Minibinder mutations against a Streptomyces protein-L-isoaspartate O-methyltransferase

A tryptophan, one residue from the end of the target chain, was the bulkiest side chain in a site made of helix, strand and loops. The target was protein-L-isoaspartate O-methyltransferase from Streptomyces, possibly a single domain of it, and the binder was a 91-residue miniprotein. All structures were predicted, and every binding verdict was computed from them, not measured.

Target sequence: MSPFGEQRRRLTAAMDQRGAWPNRSPWIREAVDALPRDLFAPDRLWRWDGHTYTPVDRELDAEAWGAEVYADPDAAAVTQVTEGRASSSLSCQAVVVDMLDSLLLEPGQRVLELGTGTGWNAALLAHRAGPHRVTSVEVDPELAAAARKRLETAEARVEVEAGDGTAGWSQGAPYDRVISTYAVDRVPWA

Starting binder: MLYLIFTVKGDDVTSELVPDDDDDDDEDVELFLKAFAEFDLDDIKELVKSIREKYGFDDDDAEVVLFYDKDGGKVGLLGLVFVFDDDSSSS

Structure prediction before any mutation:
């Protein structure tokens, strides 16, 4: 049994309470159930303490780590910090669900994802579109390599292209759908 | 969450703002409309054109959904989704 089962159930309940699961895309909840966020979160996450990002390591404090992964529907988990700023994240679950719903994705369609990140969105896309239908582009080669490993472990057949994707994404054309997500910082503006 | 839907058919662009489903969010909708008023629809045409050229879409009609959040009186872009349909507007 996953050690994050209770935290995961709490996030699922929060999504239910606000009606965040889209009725027209029941496949999304099925995909999220099959491919939980903790499989796609790196062992080190970063938490804003009011002044700086501090590490939260799964092996040192699994409860705190799980709390970052499963905080609430609108919470991103920061996965990379560059020059004191969040530069990569595991996006908010509510945003991921809304964007996947807006794709109107059907099995067999070809999908281009710009910004692989952790690989979670790519895995969710492949769950619906099927094997070899998803091409995901990541400019950071270390993120791309890590995402490939997570996708392989999850048995999600996604083509991950490192770099600006000039060579790889042309080979997968034409695409039916394109999705791009931006990093969502949890640092307040006030 | 607020989002804008742009429907692009040839040279024609139409837009729809989808506000958060809370009637108490009139201030949020006003803030977004203010930010949207400075937005040039020609920029959406260029964005769609750029995506078509870069990723190999032809003259397909497009629907672009831009996802926004509001934080501290500012509207920030969270992401975007492109749906390209077969060109049925050749008539």
């Amino acid at each position: 049994m996953s050690p994050f089962g209770e935290q995961r159930r709490r996030l699922t309940a929060a999504m239910d309470q606000r009606g965040a699961w889209p009725n027209r895309s029941p496949w999304i909840r099925e995909a999220v159930d099959a491919l939980p966020r903790d499989l796609f979160a790196p062992d080190r996450l970063w938490r804003w303490d009011g002044h700086t990002y501090t590490p939260v390591d799964r092996e040192l404090d699994a409860e705190a780590w799980g709390a970052e992964v499963y905080a609430d529907p609108d919470a991103a988990a920061v996965t990379q910090v560059t020059e004191g700023r969040a530069s990569s994240s595991l996006s908010c679950q509510a945003v991921v669900v809304d964007m996947l719903d807006s794709l109107l994705l059907e099995p067999g369609q070809r999908v281009l994802e710009l910004g692989t990140g952790t690989g979670w969105n790519a895995a969710l896309l492949a769950h619906r579109a099927g094997p070899h239908r998803v091409t995901s582009v990541e400019v950071d080669p270390e993120l791309a390599a890590a995402a490939r490993k997570r996708l392989e472990t999850a048995e999600a057949r996604v083509e991950v292209e490192a770099g600006d994707g000039t060579a790889g994404w042309s080979q997968g054309a034409p695409y039916d759908r394109v999705i791009s997500t931006y990093a969502v910082d949890r640092v307040p503006w006030a | 969450m607020l989002y804008l839907i742009f429907t692009v058919k040839g040279d024609d662009v139409t837009s729809e703002l989808v506000p958060d489903d809370d009637d108490d969010d009139d201030e949020d909708v006003e803030l977004f409309l203010k930010a949207f008023a400075e937005f040039d629809l020609d920029d959406i045409k260029e964005l769609v054109k750029s995506i078509r050229e870069k990723y190999g879409f032809d003259d397909d009609d497009a629907e672009v959904v831009l996802f926004y959040d509001k934080d501290g009186g500012k509207v920030g872009l969270l992401g975007l989704v492109f749906v390209f349909d077969d060109d049925s507007s050749s008539s």

In the starting model, the binder's fourth strand paired with the target, with backbone hydrogen bonds from Leu80, Phe82 and Phe84 to target Ser180, Val178 and Asp176, respectively. Binder Phe67 rested on target helix residues Asp98, Met99 and Ser102. Each step mutated the baseline, the best binder so far, and was compared with it.

The first step, p.Gly72Met, was predicted to impair binding. This loop glycine had no stable target contact, and the mutant could not be placed reliably, so contacts offered no explanation.

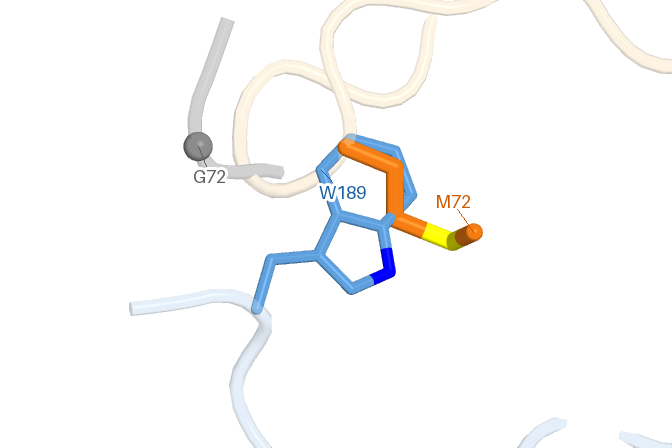
Binder p.Gly72Met near target Trp189, with old side chains gray, new ones orange and target residues blue. The close-ups each come from a single predicted structure, whose polar contacts are dashed; some don't hold up in repeat predictions, and the text doesn't count them.

Combining p.Gly72Asp, p.Leu78Val and p.Val83Ile left predicted binding about level. On the fourth strand, position 78 traded packing on target Val95 for packing on Val184 and a backbone hydrogen bond with Tyr182. Ile83 kept target Arg177 but lost Leu103, while Asp72 made no lasting contact. Gains and losses may have cancelled, and the baseline stayed.

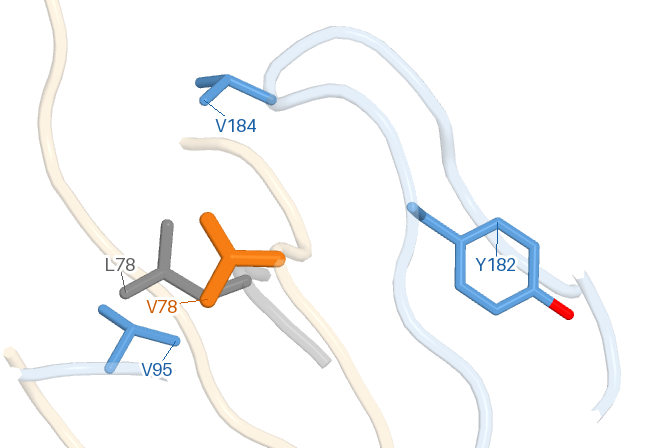
Binder p.Leu78Val with target Val95, Tyr182 and Val184.

Together, p.Phe57Tyr, p.Phe82Tyr and p.Phe84Gln were predicted to impair binding severely. All three phenylalanines had packed on target Val178, and loop residue 57 also on Tyr175. No dependable pose emerged. Adding polar groups around a hydrophobic patch was a plausible cause, though no single mutation could be blamed.

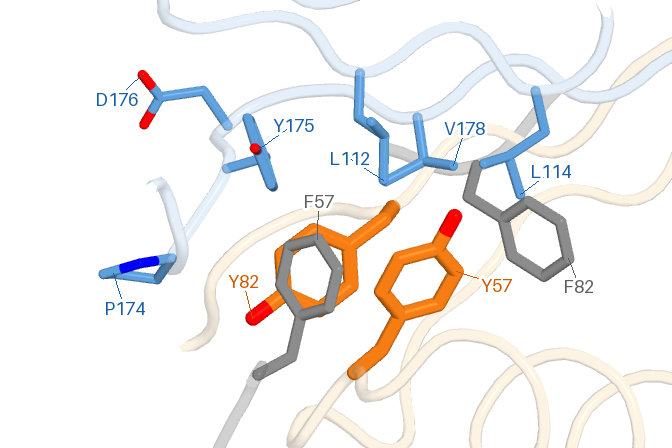
Binder p.Phe82Tyr and p.Phe57Tyr with target Tyr175, Asp176 and Val178.

With p.Phe57Val, p.Phe67Asn and p.Lys74Leu, a large impairment of binding was predicted. Binder Lys74 had held no steady contact, but the other mutations removed the rings covering target Val178 and Met99. That lost nonpolar surface might explain why the pose became uncertain.

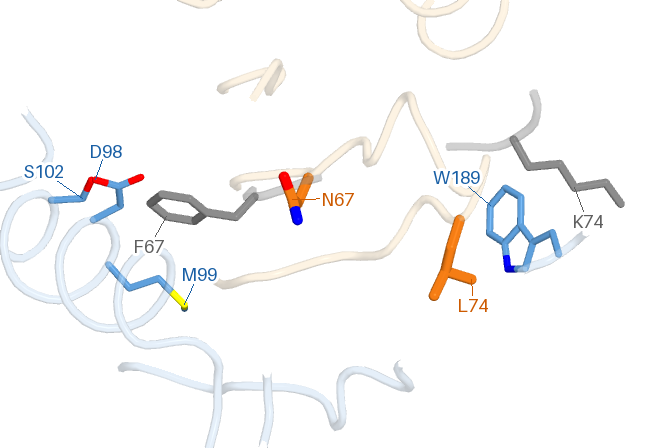
Binder p.Phe67Asn and p.Lys74Leu with target Asp98, Met99, Ser102 and Trp189.

Next came p.Phe67Trp, p.Leu77Met and p.Leu80Val, jointly predicted to impair binding. Binder Leu77 had only grazed target Tyr182, whereas Leu80 had packed on Ser180. A larger ring against the helix or a shorter side chain on the pairing strand may have fitted poorly, but there was no trustworthy pose to check.

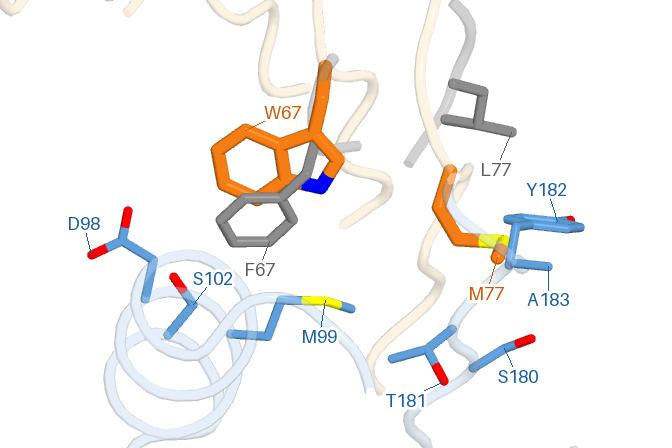
Binder p.Leu77Met and p.Phe67Trp with target Met99, Ser102, Ser180 and Tyr182.

The set p.Phe67Tyr, p.Leu78Val and p.Gly79Ala was predicted to impair binding and gave no reliable placement. Val78 had been tolerated in other company, which cast more suspicion on the new hydroxyl at 67 or the methyl at 79, where glycine had brushed target Met99 and residues 180 to 182.

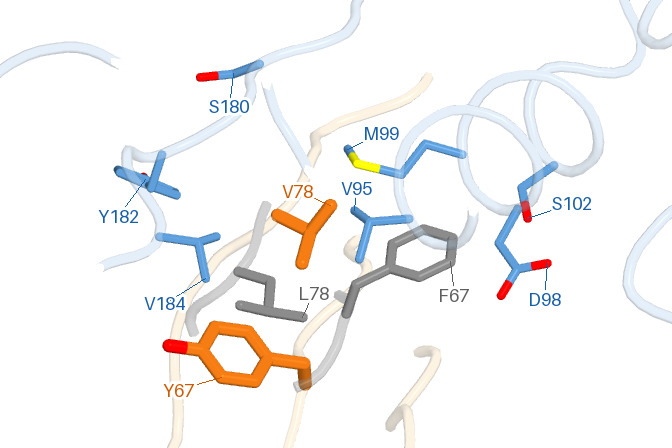
Binder p.Phe67Tyr and p.Leu78Val with target Val95, Met99, Ser102 and Tyr182.

Alone, p.Gly72Asp made little difference to predicted binding and was not kept. Neither residue engaged the target steadily. Since methionine had fared worse, this loop perhaps accepted a short polar side chain more readily than a long greasy one.

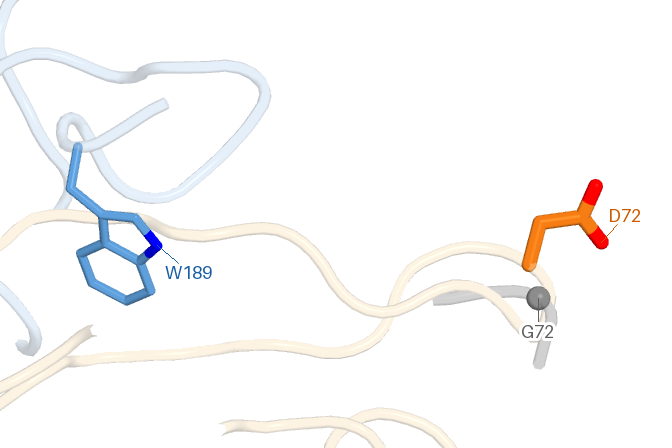
Binder p.Gly72Asp near target Trp189.

For p.Phe67Asn, p.Asp71Asn and p.Gly76Arg, the prediction was impaired binding. Of these strand residues, only Phe67 had held a steady target contact. Losing its ring was again a candidate cause, although the unresolved pose left the others open.

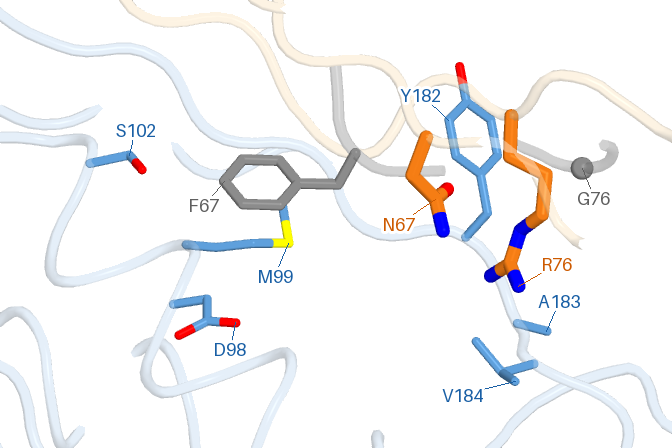
Binder p.Phe67Asn and p.Gly76Arg with target Asp98, Met99, Tyr182 and Val184.

The single mutation p.Leu4Met was predicted to improve binding greatly, and it entered the baseline. Neither side chain at this first-strand position touched the target steadily, though binder Met1 gained a backbone hydrogen bond to target Asp74. That hardly explained so large an effect; the flexible methionine may have eased the binder's own packing.

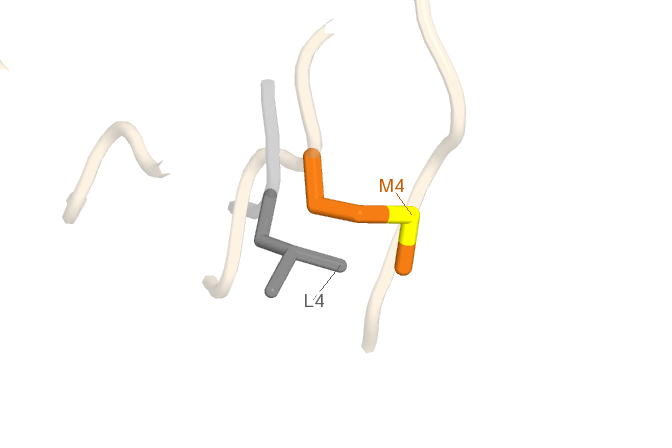
Binder p.Leu4Met, with no target residue close enough to draw.

On this baseline, p.Val75Phe was predicted to impair binding sharply. The fourth-strand valine had no regular contact, and the new ring merely skimmed target Trp189. The pose moved: binder Glu63 gained a hydrogen bond to target Ser102, but Met1, Val65 and Phe67 lost packing on target Val95, Ser102 and Asp98, respectively. The added bulk seemed to loosen the hold on the helix.

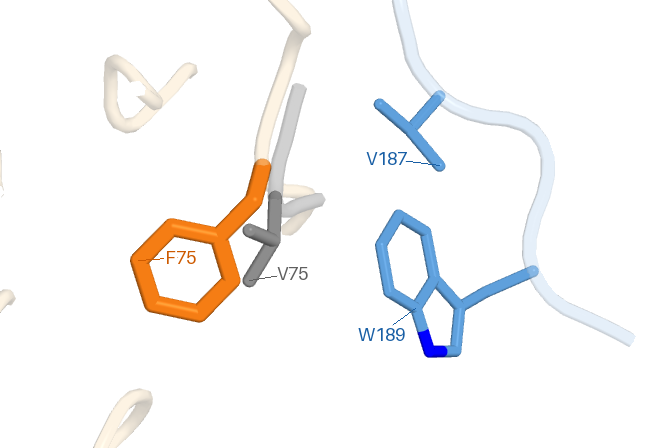
Binder p.Val75Phe with target Val187 and Trp189.

Predicted binding was essentially unchanged by p.Asp22Lys. This loop position stayed off the interface with either charge. Binder Phe57 picked up packing on target Trp169, but the mutation was not carried forward.

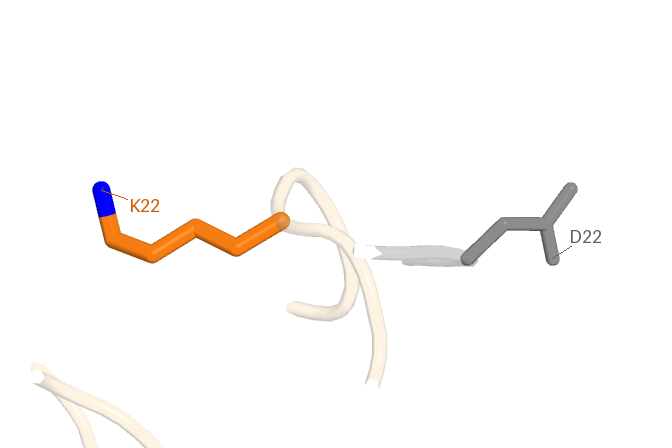
Binder p.Asp22Lys, with no target residue within drawing range.

Introducing p.Val18Phe, p.Ala35Val and p.Phe39Tyr was predicted to impair binding heavily. Second-strand position 18 lost a faint contact with target Asp98, helix position 35 remained unengaged, and loop Tyr39 just reached target Val187. In a shifted pose, binder Leu47 met target Trp189, while Val65 and Leu80 lost packing on target Ser102 and Ser180. Enlarging three side chains at once may have distorted the binder.

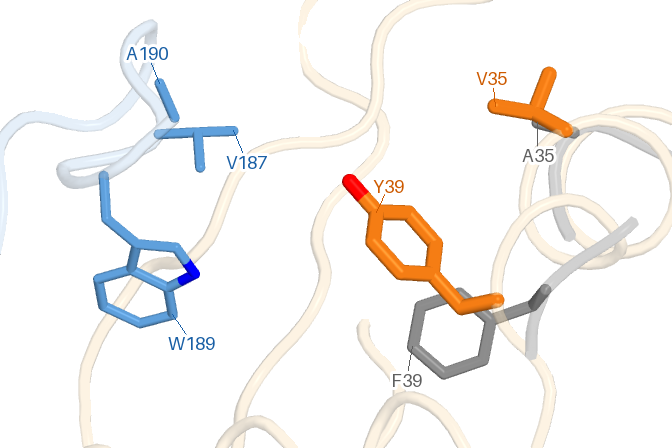
Binder p.Phe39Tyr and p.Ala35Val with target Val187, Trp189 and Ala190.

The trio p.Val65Ser, p.Leu80Met and p.Val81Ala was predicted to improve binding and joined the baseline. Met80 kept the backbone bond with target Ser180 but now packed on Ala183 and Val187. Ala81 retained target Leu103 while releasing Met99 and Ile179, and third-strand Ser65 kept only a light touch on target Ser102. As the pose shifted, binder Ala35 packed on and hydrogen-bonded to target Trp189, and Ile44 met Pro188, while Met1 and Phe57 lost target Val95 and Val178. Smaller side chains plus a flexible methionine may have let the binder settle toward the target's tail, but none was tested alone.

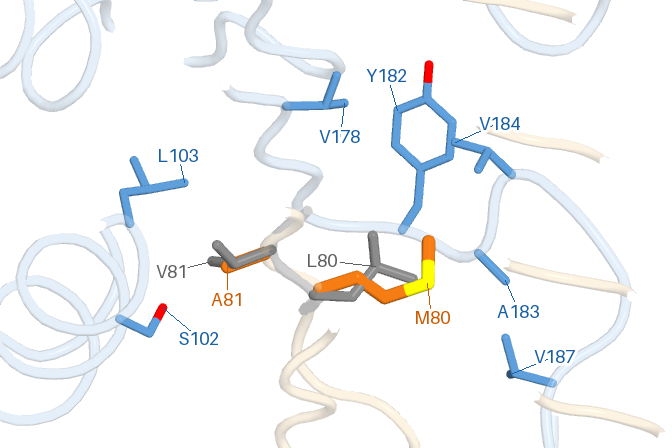
Binder p.Leu80Met and p.Val81Ala with target Leu103, Ala183 and Val187.

A steep impairment of binding was predicted for p.Ile51Met, p.Phe67Lys and p.Phe84Pro. Second-helix Ile51 had packed on target Val184, Phe67 on the target helix, and Phe84 had made backbone bonds to target Asp176 and Arg177. Proline lacks an amide hydrogen for strand pairing, and lysine replaces a flat ring with a charged chain. Either could have contributed, but no credible pose was available.

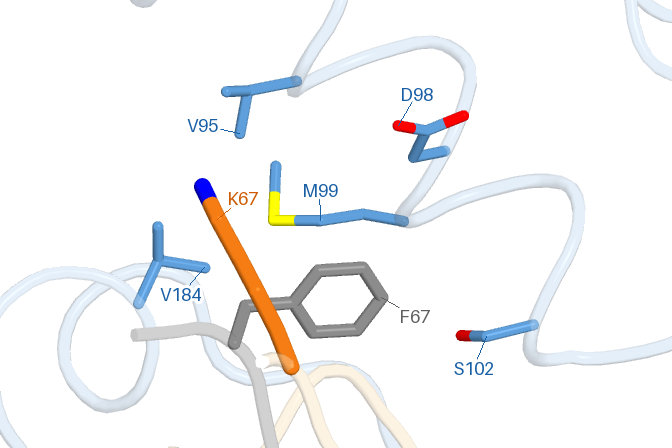
Binder p.Phe67Lys with target Asp98, Met99 and Ser102.

Tested by itself, p.Lys54Thr was predicted to impair binding. From the second helix, lysine had formed a salt bridge with target Asp185, hydrogen-bonded to the backbones of Thr166 and Val184, and lain along residues 166 to 168. Threonine, short and uncharged, kept none of this. Binder Ala35 and Ile44 also lost the target's tail, and new packing by Met1, Met80 and Phe84 apparently did not compensate.

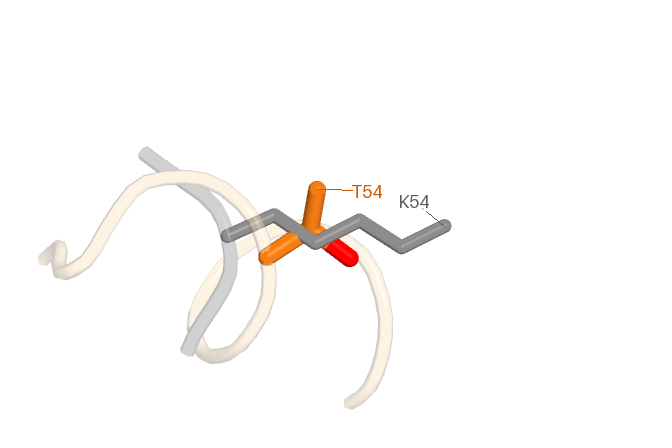
Binder p.Lys54Thr, shown without target residues because none lay close enough.

The best design carried p.Leu4Met, p.Val65Ser, p.Leu80Met and p.Val81Ala. It was predicted to bind far better than the start, with a confidently modelled interface.

Final binder: MLYMIFTVKGDDVTSELVPDDDDDDDEDVELFLKAFAEFDLDDIKELVKSIREKYGFDDDDAEVSLFYDKDGGKVGLLGMAFVFDDDSSSS

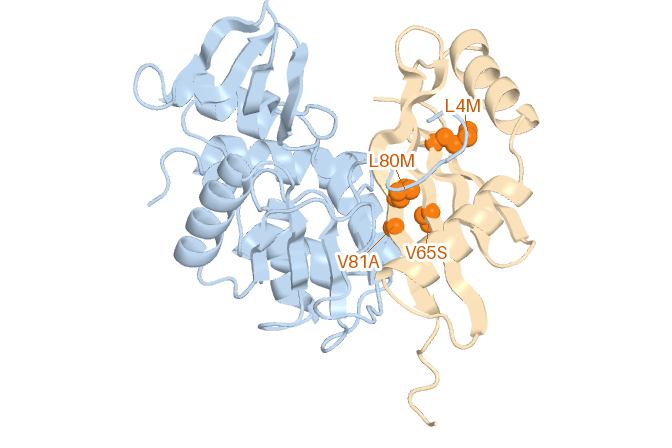
The final complex, with the target pale blue, the binder pale orange and mutated side chains as orange spheres.

Overall, the predictions favored a binder strand pairing through positions 80, 82 and 84 with target Ser180, Val178 and Asp176, with nonpolar side chains covering target Leu103, Val178 and Val187. They favored a long, positive lysine at binder 54 beside target Asp185, and methionine at 4 for apparently indirect reasons. In the best model, binder Tyr55 lay on target Leu112, Leu114 and Trp169, while binder Phe6, Ala35, Phe39 and Tyr68 gathered around target Trp189. Phenylalanine seemed preferred at binder 67 against the target helix, although its replacements were never tested alone. The predictions argued against methionine at binder 72, a bulky ring at 75 and threonine at 54 and, less certainly, against proline in the pairing strand or added polarity around target Val178.